# Reading a nanobody interface, variant by variant

The target was a glyoxalase-like domain-containing protein from Gammaproteobacteria.

Target sequence: MERFPDIEIYLAVADVDAITQWLRQALDDNTLTLNRAGKGIWRGRTTDAERSIGIMLVERAADGYASLWFDCDATPWLRDADCARDAARELGCEARCSLGGWQPGDDPDRFWQVTPDGRESTIEWPDSGR

Starting nanobody: QVQLQESGGGLVAAGGSLRLSCAASGNVRHLKNFGWYRQAPGKERELVASIIYDVIINYADSVKGRFTISRDNAKNTVYLAMASLKPEDTAVYYCAAQKFGRFRGIPLSAGFYQYWGQGTQVTVSS

The two are predicted to dock like this:
């Protein structure tokens, strides 16, 4: 039941406006913005000084999937999969995440997949040269 | 599937400069984070510098202001420019990389990098 030190998920679609609206609700911060910090890179931070959460969105991080990263353990999600479930439901797109973090010896190609309709499974997502 | 190869090490006098390169080959499109680590004889491997998505850069306090990490995505190469070198910088320097889906909040920890180079020796004489 341990809380992860940060949260990272992958999204099949990088709709920055939709993601921003979802995060305003999910993080209880109606002033939250994501600002361009580079080509296809967006950054934001919640405004509550007591619960400051840094956010980074990379639009095309892997095989056309965007990555969304929260830099701390102050999010409402205990683990990546909790965030992936919320994102898939609220954004209507497939989400993926690691199975429970990374340690030496873990299979780097196995991920958790959540579909928009709520189906969940382990998948193989290997390195691709495409 | 990813190979990292360091170069640019060597012998240099105190106060001198070196530029290390780390060339990544194989399936490199999804490499997200890079780090430079060093290991002096009898010591644990320690972080020198890291770069995440070309946006977040960290340095060990002992090298701040003297070392600069940079990344050339077109060449899949990471550099460490080292200036004002001191004898205590003598070590084997290792390049490390991490790809998507494995990042866990502690980019300074060596245990979170999946790929490592063979290392290049830097020796700083007094």
């Amino acid at each position: 039941m341990e809380r992860f030190p940060d949260i990272e998920i992958y999204l099949a679609v990088a709709d920055v406006d939709a993601i921003t609206q979802w995060l305003r609700q999910a993080l209880d911060d109606n002033t939250l913005t994501l600002n361009r910090a580079g080509k296809g890179i967006w950054r934001g931070r919640t405004t509550d000084a007591e619960r400051s959460i840094g956010i980074m969105l990379v639009e095309r991080a892997a095989d056309g999937y965007a990555s969304l990263w929260f830099d701390c353990d102050a999010t409402p999600w205990l683990r990546d999969a909790d965030c992936a479930r919320d994102a898939a439901r609220e954004l209507g797109c497939e989400a993926r995440c690691s199975l429970g973090g990374w340690q030496p010896g873990d299979d780097p190609d196995r991920f958790w997949q959540v579909t928009p309709d709520g189906r969940e499974s382990t998948i193989e997502w290997p390195d691709s040269g495409r | 599937q990813v190979q990292l190869q360091e170069s640019g090490g060597g012998l240099v006098a105190a106060g001198g400069s070196l530029r290390l390169s780390c060339a990544a080959s194989g399936n490199v499109r999804h490499l997200k984070n890079f780090g430079w680590y060093r290991q002096a004889p009898g010591k644990e491997r320690e972080l020198v510098a890291s770069i995440i998505y070309d946006v977040i850069i960290n340095y060990a306090d002992s090298v701040k202001g003297r070392f600069t990490i940079s990344r050339d995505n077109a060449k899949n190469t990471v550099y460490l420019a080292m200036a004002s070198l001191k004898p205590e910088d003598t070590a084997v320097y290792y390049c490390a990389a991490q790809k998507f889906g494995r990042f866990r909040g502690i980019p300074l920890s060596a245990g979170f990098y999946q790929y490592w180079g063979q290392g290049t020796q830097v020796t700083v004489s007094s």

Every structure and every effect on binding described here was predicted by computer, and none was measured.

## CDR3 and the target's acidic residues

The first variant combined K99N and P107R, both in CDR3 (residues are numbered sequentially along each chain). If tested, it should come out far ahead of the starting design. Binder Lys99 had formed salt bridges with target Asp109 and Asp127, whereas the shorter, neutral Asn99 only grazed target Pro108. Binder position 107 had no stable partner as either proline or arginine.

The nanobody also settled differently. Its His30 left target Ala62 and Asp63 to hydrogen-bond with Asp109, its Arg29 came to rest against target Pro126, and its Tyr53 lost touch with target Met56. This rearrangement may have outweighed the lost salt bridges, though neither mutation can be credited separately. The variant became the parent, the design on which further mutations were made.

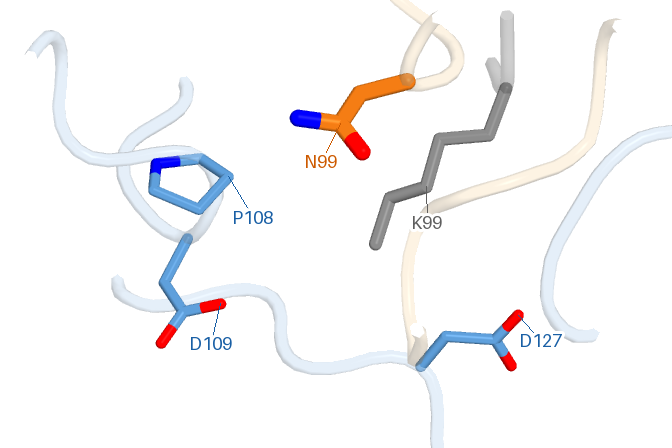
K99N is shown near target Pro108, Asp109 and Asp127, with the old side chain in gray, the new one in orange and the target's residues in blue. Each close-up shows one of several predicted models, with close polar atoms joined by dashes; some don't hold up in repeat predictions, and the text doesn't count them.

Taken as a pair, I106V and G111Q appeared to disfavor predicted binding strongly, and the parent was kept. Neither binder Ile106 nor Gly111 had held a lasting contact with the target, and the variant could not be placed reliably, so contacts do not explain the result.

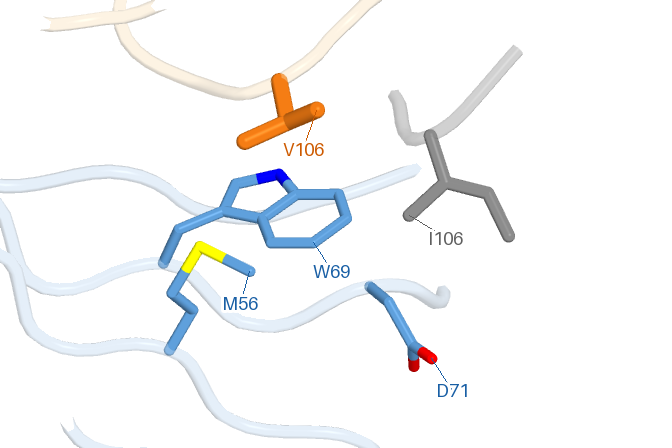
I106V is overlaid on the parent's pose, near target Met56, Trp69 and Asp71.

In this binder, Q98S with I106A greatly reduced predicted binding, and both were dropped. Neither position engaged the target steadily before or after, but binder His30 lost a hydrogen bond to the backbone of target Trp125. The larger side chains may have supported the shape of the loops, which would let a change in CDR3 be felt in CDR1.

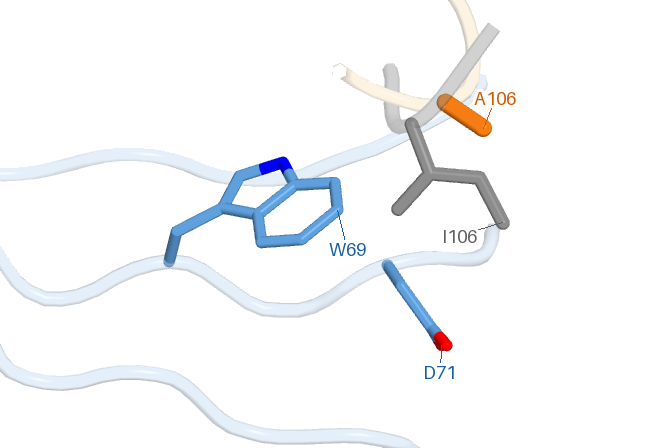
I106A is shown near target Trp69 and Asp71.

The sequence containing R104G and F112V was predicted to bind much more loosely and was set aside. Binder Arg104 had lain against target Phe4 and formed salt bridges with Asp6 and Asp80. Glycine merely brushed target Glu8 and Tyr10, while binder position 112 had no stable partner in either form.

The binder's Arg107 picked up a salt bridge to target Asp6, and its Gly105 backbone bonded to target Glu8, but its Arg29, His30 and Arg102 all lost contacts. That another arginine stepped in suggests that this acidic patch favors a positive charge nearby.

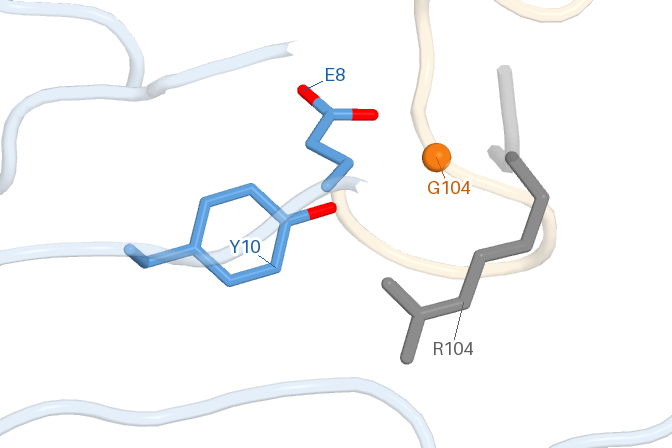
R104G is shown near target Glu8 and Tyr10, with the parent overlaid on the variant's pose.

## Contacts across the three binder loops

A variant with Y53G and G111T should, if tested, fall far behind the parent, and it was not kept. In CDR2, binder Tyr53 had hydrogen-bonded to target Glu8 and Tyr10 while nestling against Tyr10, Val58, Ala61 and Ser67. No dependable complex emerged for the variant. Glycine offers neither a ring nor a hydroxyl, which makes it a plausible cause, although replacing the flexible binder Gly111 may also have mattered.

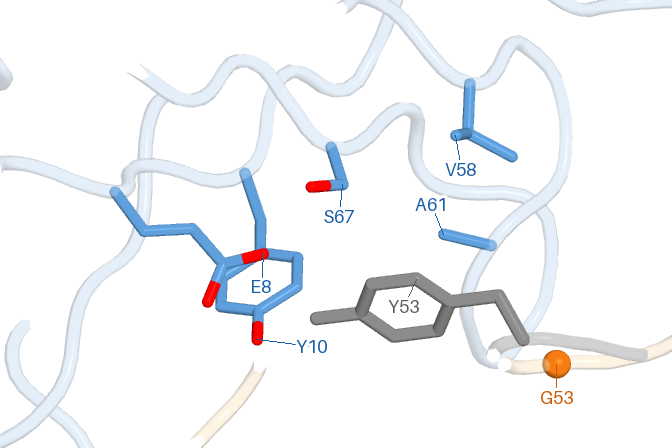
Y53G is overlaid on the parent's pose, among target Glu8, Tyr10, Val58, Ala61 and Ser67.

Together, G101S and G105T appeared to weigh heavily against binding in the prediction, so the parent stood. Both binder glycines had made backbone hydrogen bonds, Gly101 to target Tyr10 and Gly105 to target Asp6. The variant's position on the target was uncertain. Glycine permits tight turns and a close approach of the main chain, so even small side chains may have crowded or strained this loop.

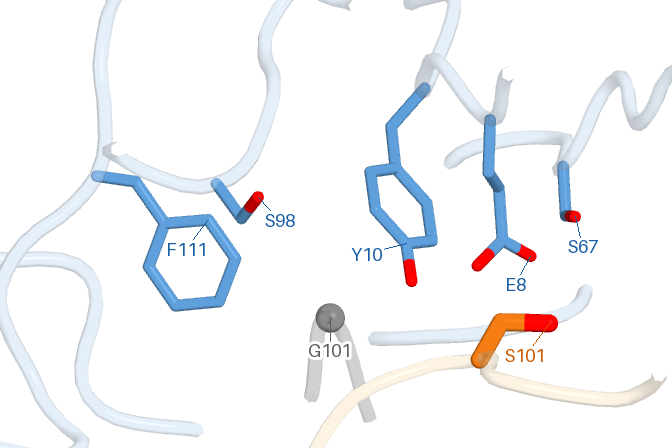
G101S is overlaid on the parent's pose, near target Glu8, Tyr10, Ser67, Ser98 and Phe111.

Introducing R29A and N99Y sharply lowered computed binding, and neither was retained. Binder Arg29 had paired its charge with target Asp109 and leaned on Pro126 and Asp127, while binder Asn99 had only skimmed target Pro108. Alanine cannot form that salt bridge, and tyrosine may have been too bulky at position 99. Without a trustworthy structure of the variant, both explanations remain open.

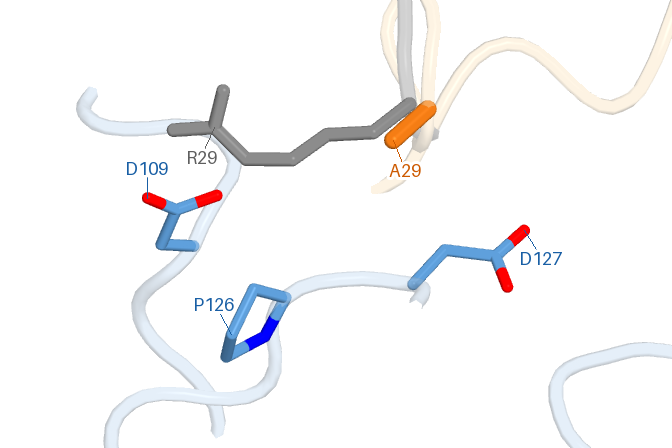
R29A is overlaid on the parent's pose, near target Asp109, Pro126 and Asp127.

The sequence carrying G105T and F112I was expected to hold the target far less tightly and was discarded. The backbone hydrogen bond from binder Gly105 to target Asp6 gave way to a bond from Thr105 to target Glu8, and binder position 112 still made no steady contact. In CDR1, Arg29 and His30 both came away from target Pro126, and His30 lost its bond to the backbone of target Trp125. A new hydrogen bond has to be weighed against what moves elsewhere.

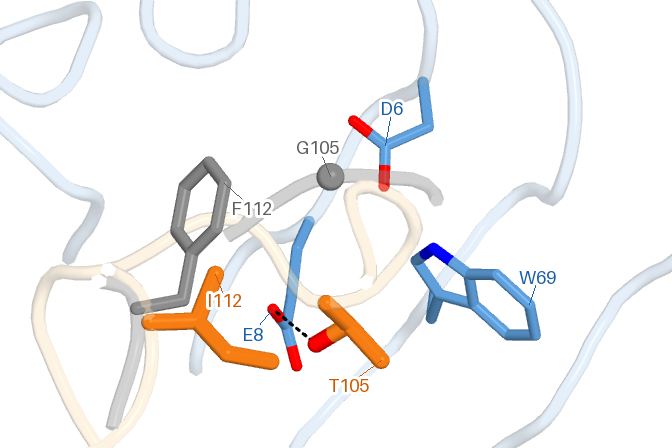
G105T and F112I are shown with target Asp6, Glu8 and Trp69, the parent being overlaid on the variant's pose.

## CDR2 and the target's strands

Put to a test, I56L with G101L should finish well behind the parent, which stayed in place. Binder Ile56 had rested on target Met56 and Val58, and the backbone of binder Gly101 had bonded to target Tyr10. The variant found no convincing placement. Both serine and leucine at binder position 101 had now accompanied large losses, suggesting a need for glycine, although neither was tried alone.

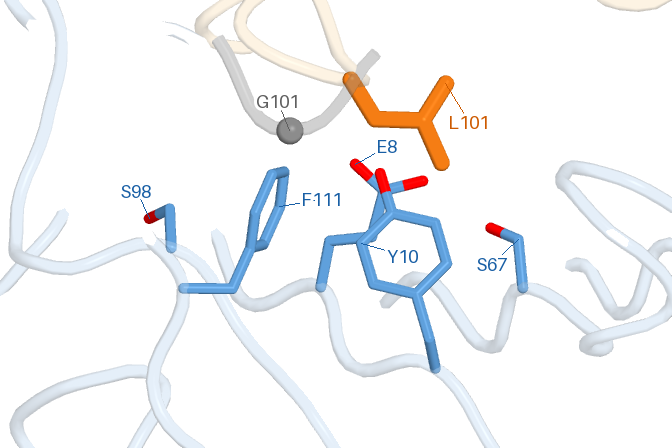
G101L is overlaid on the parent's pose, near target Glu8, Tyr10, Ser67, Ser98 and Phe111.

As a pair, Y53F and G111K appeared very unfavorable to modelled binding and were not carried forward. Phenylalanine keeps the ring of binder Tyr53 but lacks the hydroxyl suited to bonding with target Glu8 and Tyr10. It is tempting to blame that loss, but the variant gave no reliable complex to inspect. Moreover, every variant that replaced binder Gly111 had fared badly, so that residue may matter to the loop's shape despite having no stable target contact.

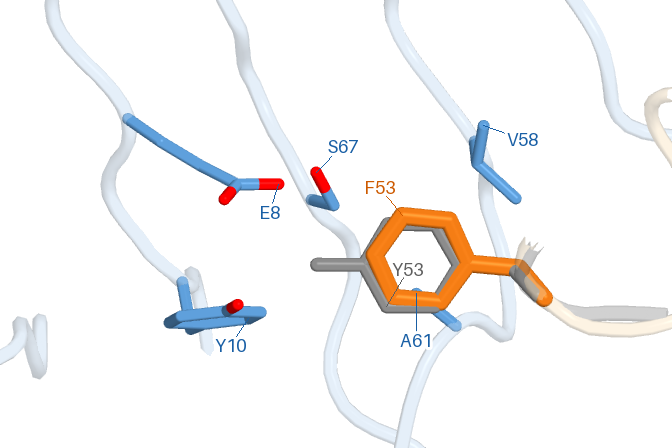
Y53F is overlaid on the parent's pose, among target Glu8, Tyr10, Val58, Ala61 and Ser67.

In this nanobody, V55W with F112L cut predicted binding steeply, and the parent was retained. Binder Val55 had sat against target Ile41 and Val58, a hydrophobic patch on the strands, whereas binder Phe112 had no regular partner. How the variant would sit was unclear. Tryptophan is also hydrophobic, but it was probably too large for a site that accommodated valine.

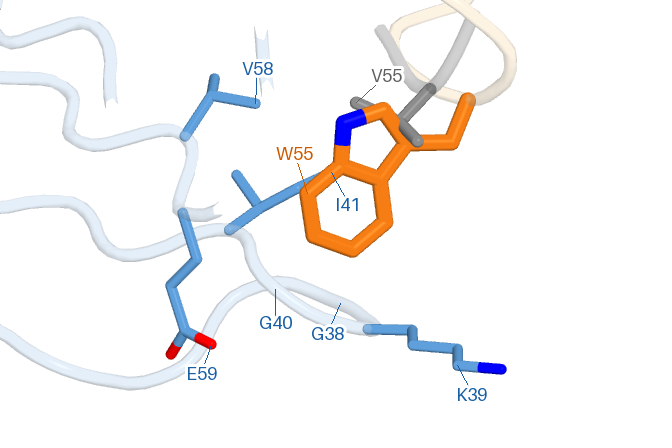
V55W is overlaid on the parent's pose, near target Gly38, Lys39, Gly40, Ile41, Val58 and Glu59.

The sequence containing I56V and F112A was predicted to bind more tightly, and it became the new parent. Where binder Ile56 had touched target Met56 and Val58, the smaller Val56 touched target Ile41 and Met56, keeping a branched hydrophobic group on the strands. Binder Ala112, like the phenylalanine before it, had no lasting contact.

Elsewhere, binder Lys32 gained a hydrogen bond to the backbone of target Ala61, and binder Arg102 met target Phe111. Trimming the side chains may have let the loops settle better, but the share due to each mutation is unknown.

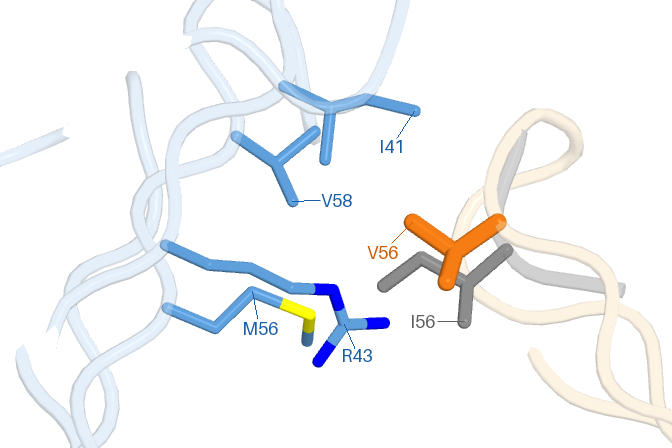
I56V is shown near target Ile41, Arg43, Met56 and Val58.

## Around the target's aromatic residues

If F100M and F103I were tested together, they should trail the new parent by a wide margin, and the variant was not adopted. Binder Phe100 had fitted among target Tyr10, Ala62, Phe111, Trp125 and Ser128, but Met100 kept no steady hold on this largely aromatic site. Binder Phe103 had lightly touched target Glu8, Tyr10 and Trp102, and Ile103 only grazed target Ser98. Binder Arg102 also lost its bond to the backbone of target Asp107. The middle of CDR3 seems to have come partly loose.

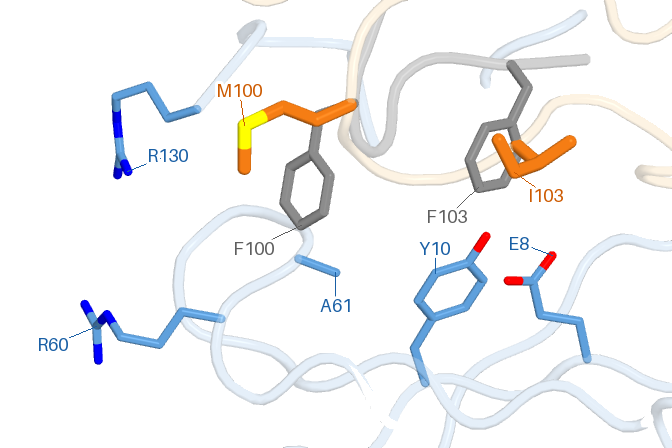
F100M and F103I are shown with target Glu8, Tyr10, Arg60, Ala61 and Arg130, the parent being overlaid on the variant's pose.

Taken together, F34M and F100M appeared to favor predicted binding, and this variant became the parent. Here binder Met100 lay against target Tyr10, Ala62, Phe111 and Trp125, keeping all of phenylalanine's partners except Ser128. Methionine's flexible, sulfur-containing chain generally suits aromatic surroundings. Binder position 34 had no stable target contact before or after, so any effect it had was presumably indirect.

The binder's His30 reached target Phe111, its Gly101 backbone bonded to target Ser98, and its Arg102 formed a salt bridge with target Asp106. In exchange, binder Arg29 and Lys32 lost bonds to the target's backbone, and His30 left target Pro108. F100M had thus appeared in both a loss and a gain, suggesting that the accompanying mutation mattered greatly.

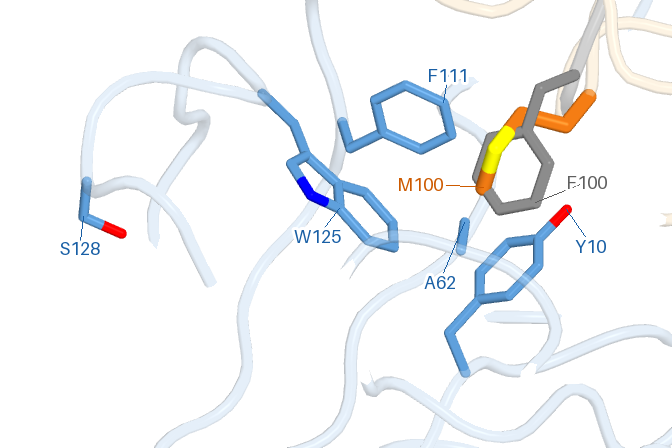
F100M is shown among target Tyr10, Ala62, Phe111, Trp125 and Ser128.

On this parent, R29E with Y53E severely reduced expected binding, and both were rejected. Binder Arg29 had formed a salt bridge with target Asp109 and touched Pro126, while binder Tyr53 still bonded to target Glu8 and Tyr10. The variant could not be positioned with confidence. Repulsion is a likely explanation, since each glutamate would bring negative charge toward an acidic target residue, and the packing of the tyrosine ring would also be lost.

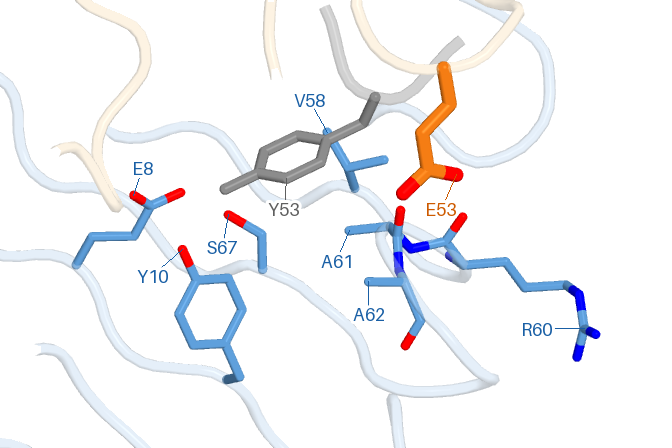
Y53E is overlaid on the parent's pose, near target Glu8, Tyr10, Val58, Arg60, Ala61, Ala62 and Ser67.

The sequence with F103I and L108G was computed to bind much more weakly, leaving the parent unchanged. In that parent, binder Phe103 lay against target Phe4, Pro5, Gly100 and Gly101 and shared a main-chain hydrogen bond with target Trp102. Ile103 made only glancing contact with target Asp6. Binder Leu108 had rested on target Trp69, a contact that glycine did not maintain.

Contacts in CDR1 were reshuffled, and binder Arg102 lost its salt bridge to target Asp106. Both variants containing F103I fared badly, which suggests that the ring is valuable, though it was never removed alone.

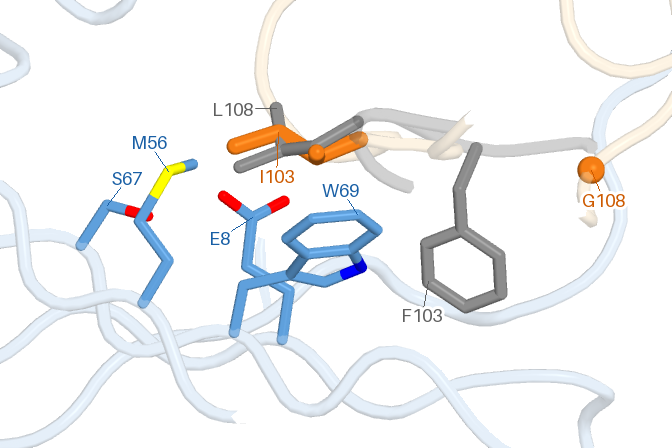
F103I and L108G are shown with target Glu8, Met56, Ser67 and Trp69, the parent being overlaid on the variant's pose.

## The interface as a whole

The best design carried F34M, I56V, K99N, F100M, P107R and F112A. It was predicted to bind far better than the starting nanobody, and its interface was modelled with confidence.

Final sequence: QVQLQESGGGLVAAGGSLRLSCAASGNVRHLKNMGWYRQAPGKERELVASIIYDVVINYADSVKGRFTISRDNAKNTVYLAMASLKPEDTAVYYCAAQNMGRFRGIRLSAGAYQYWGQGTQVTVSS

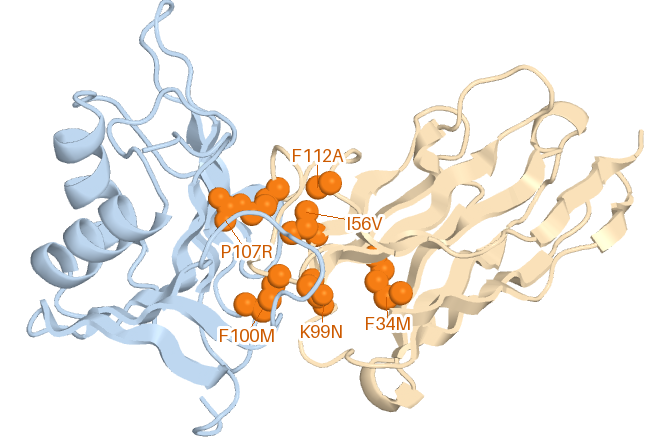
The whole final complex is shown with the target in pale blue, the binder in pale orange and the side chains that differ from the start as orange spheres.

The predictions favor positive binder residues facing the target's aspartates: Arg29 at Asp109, Arg102 at Asp106, and Arg107 at Asp6 and Asp80. Arg107 had no stable contact when introduced, yet it ended with the salt bridges once made by binder Arg104, which finished against target Trp102. Binder His30 complements these charges by hydrogen-bonding to target Asp109 and the backbone of Trp125.

On the target's strands, the predictions favor a tyrosine at binder position 53, for both packing and hydrogen bonding, and compact hydrophobic residues such as valine at 55 and 56. In CDR3 they favor methionine or phenylalanine at 100 to fill the aromatic site, phenylalanine at 103, leucine at 108, and glycine at 101, 105 and 111.

The changes to avoid appear to be acidic residues at binder positions 29 and 53, great bulk at 55, side chains on those glycines, and trimming of Tyr53, Phe103, Arg104, Ile106 or Leu108. Because every variant changed two residues, each of these preferences is an inference from paired mutations.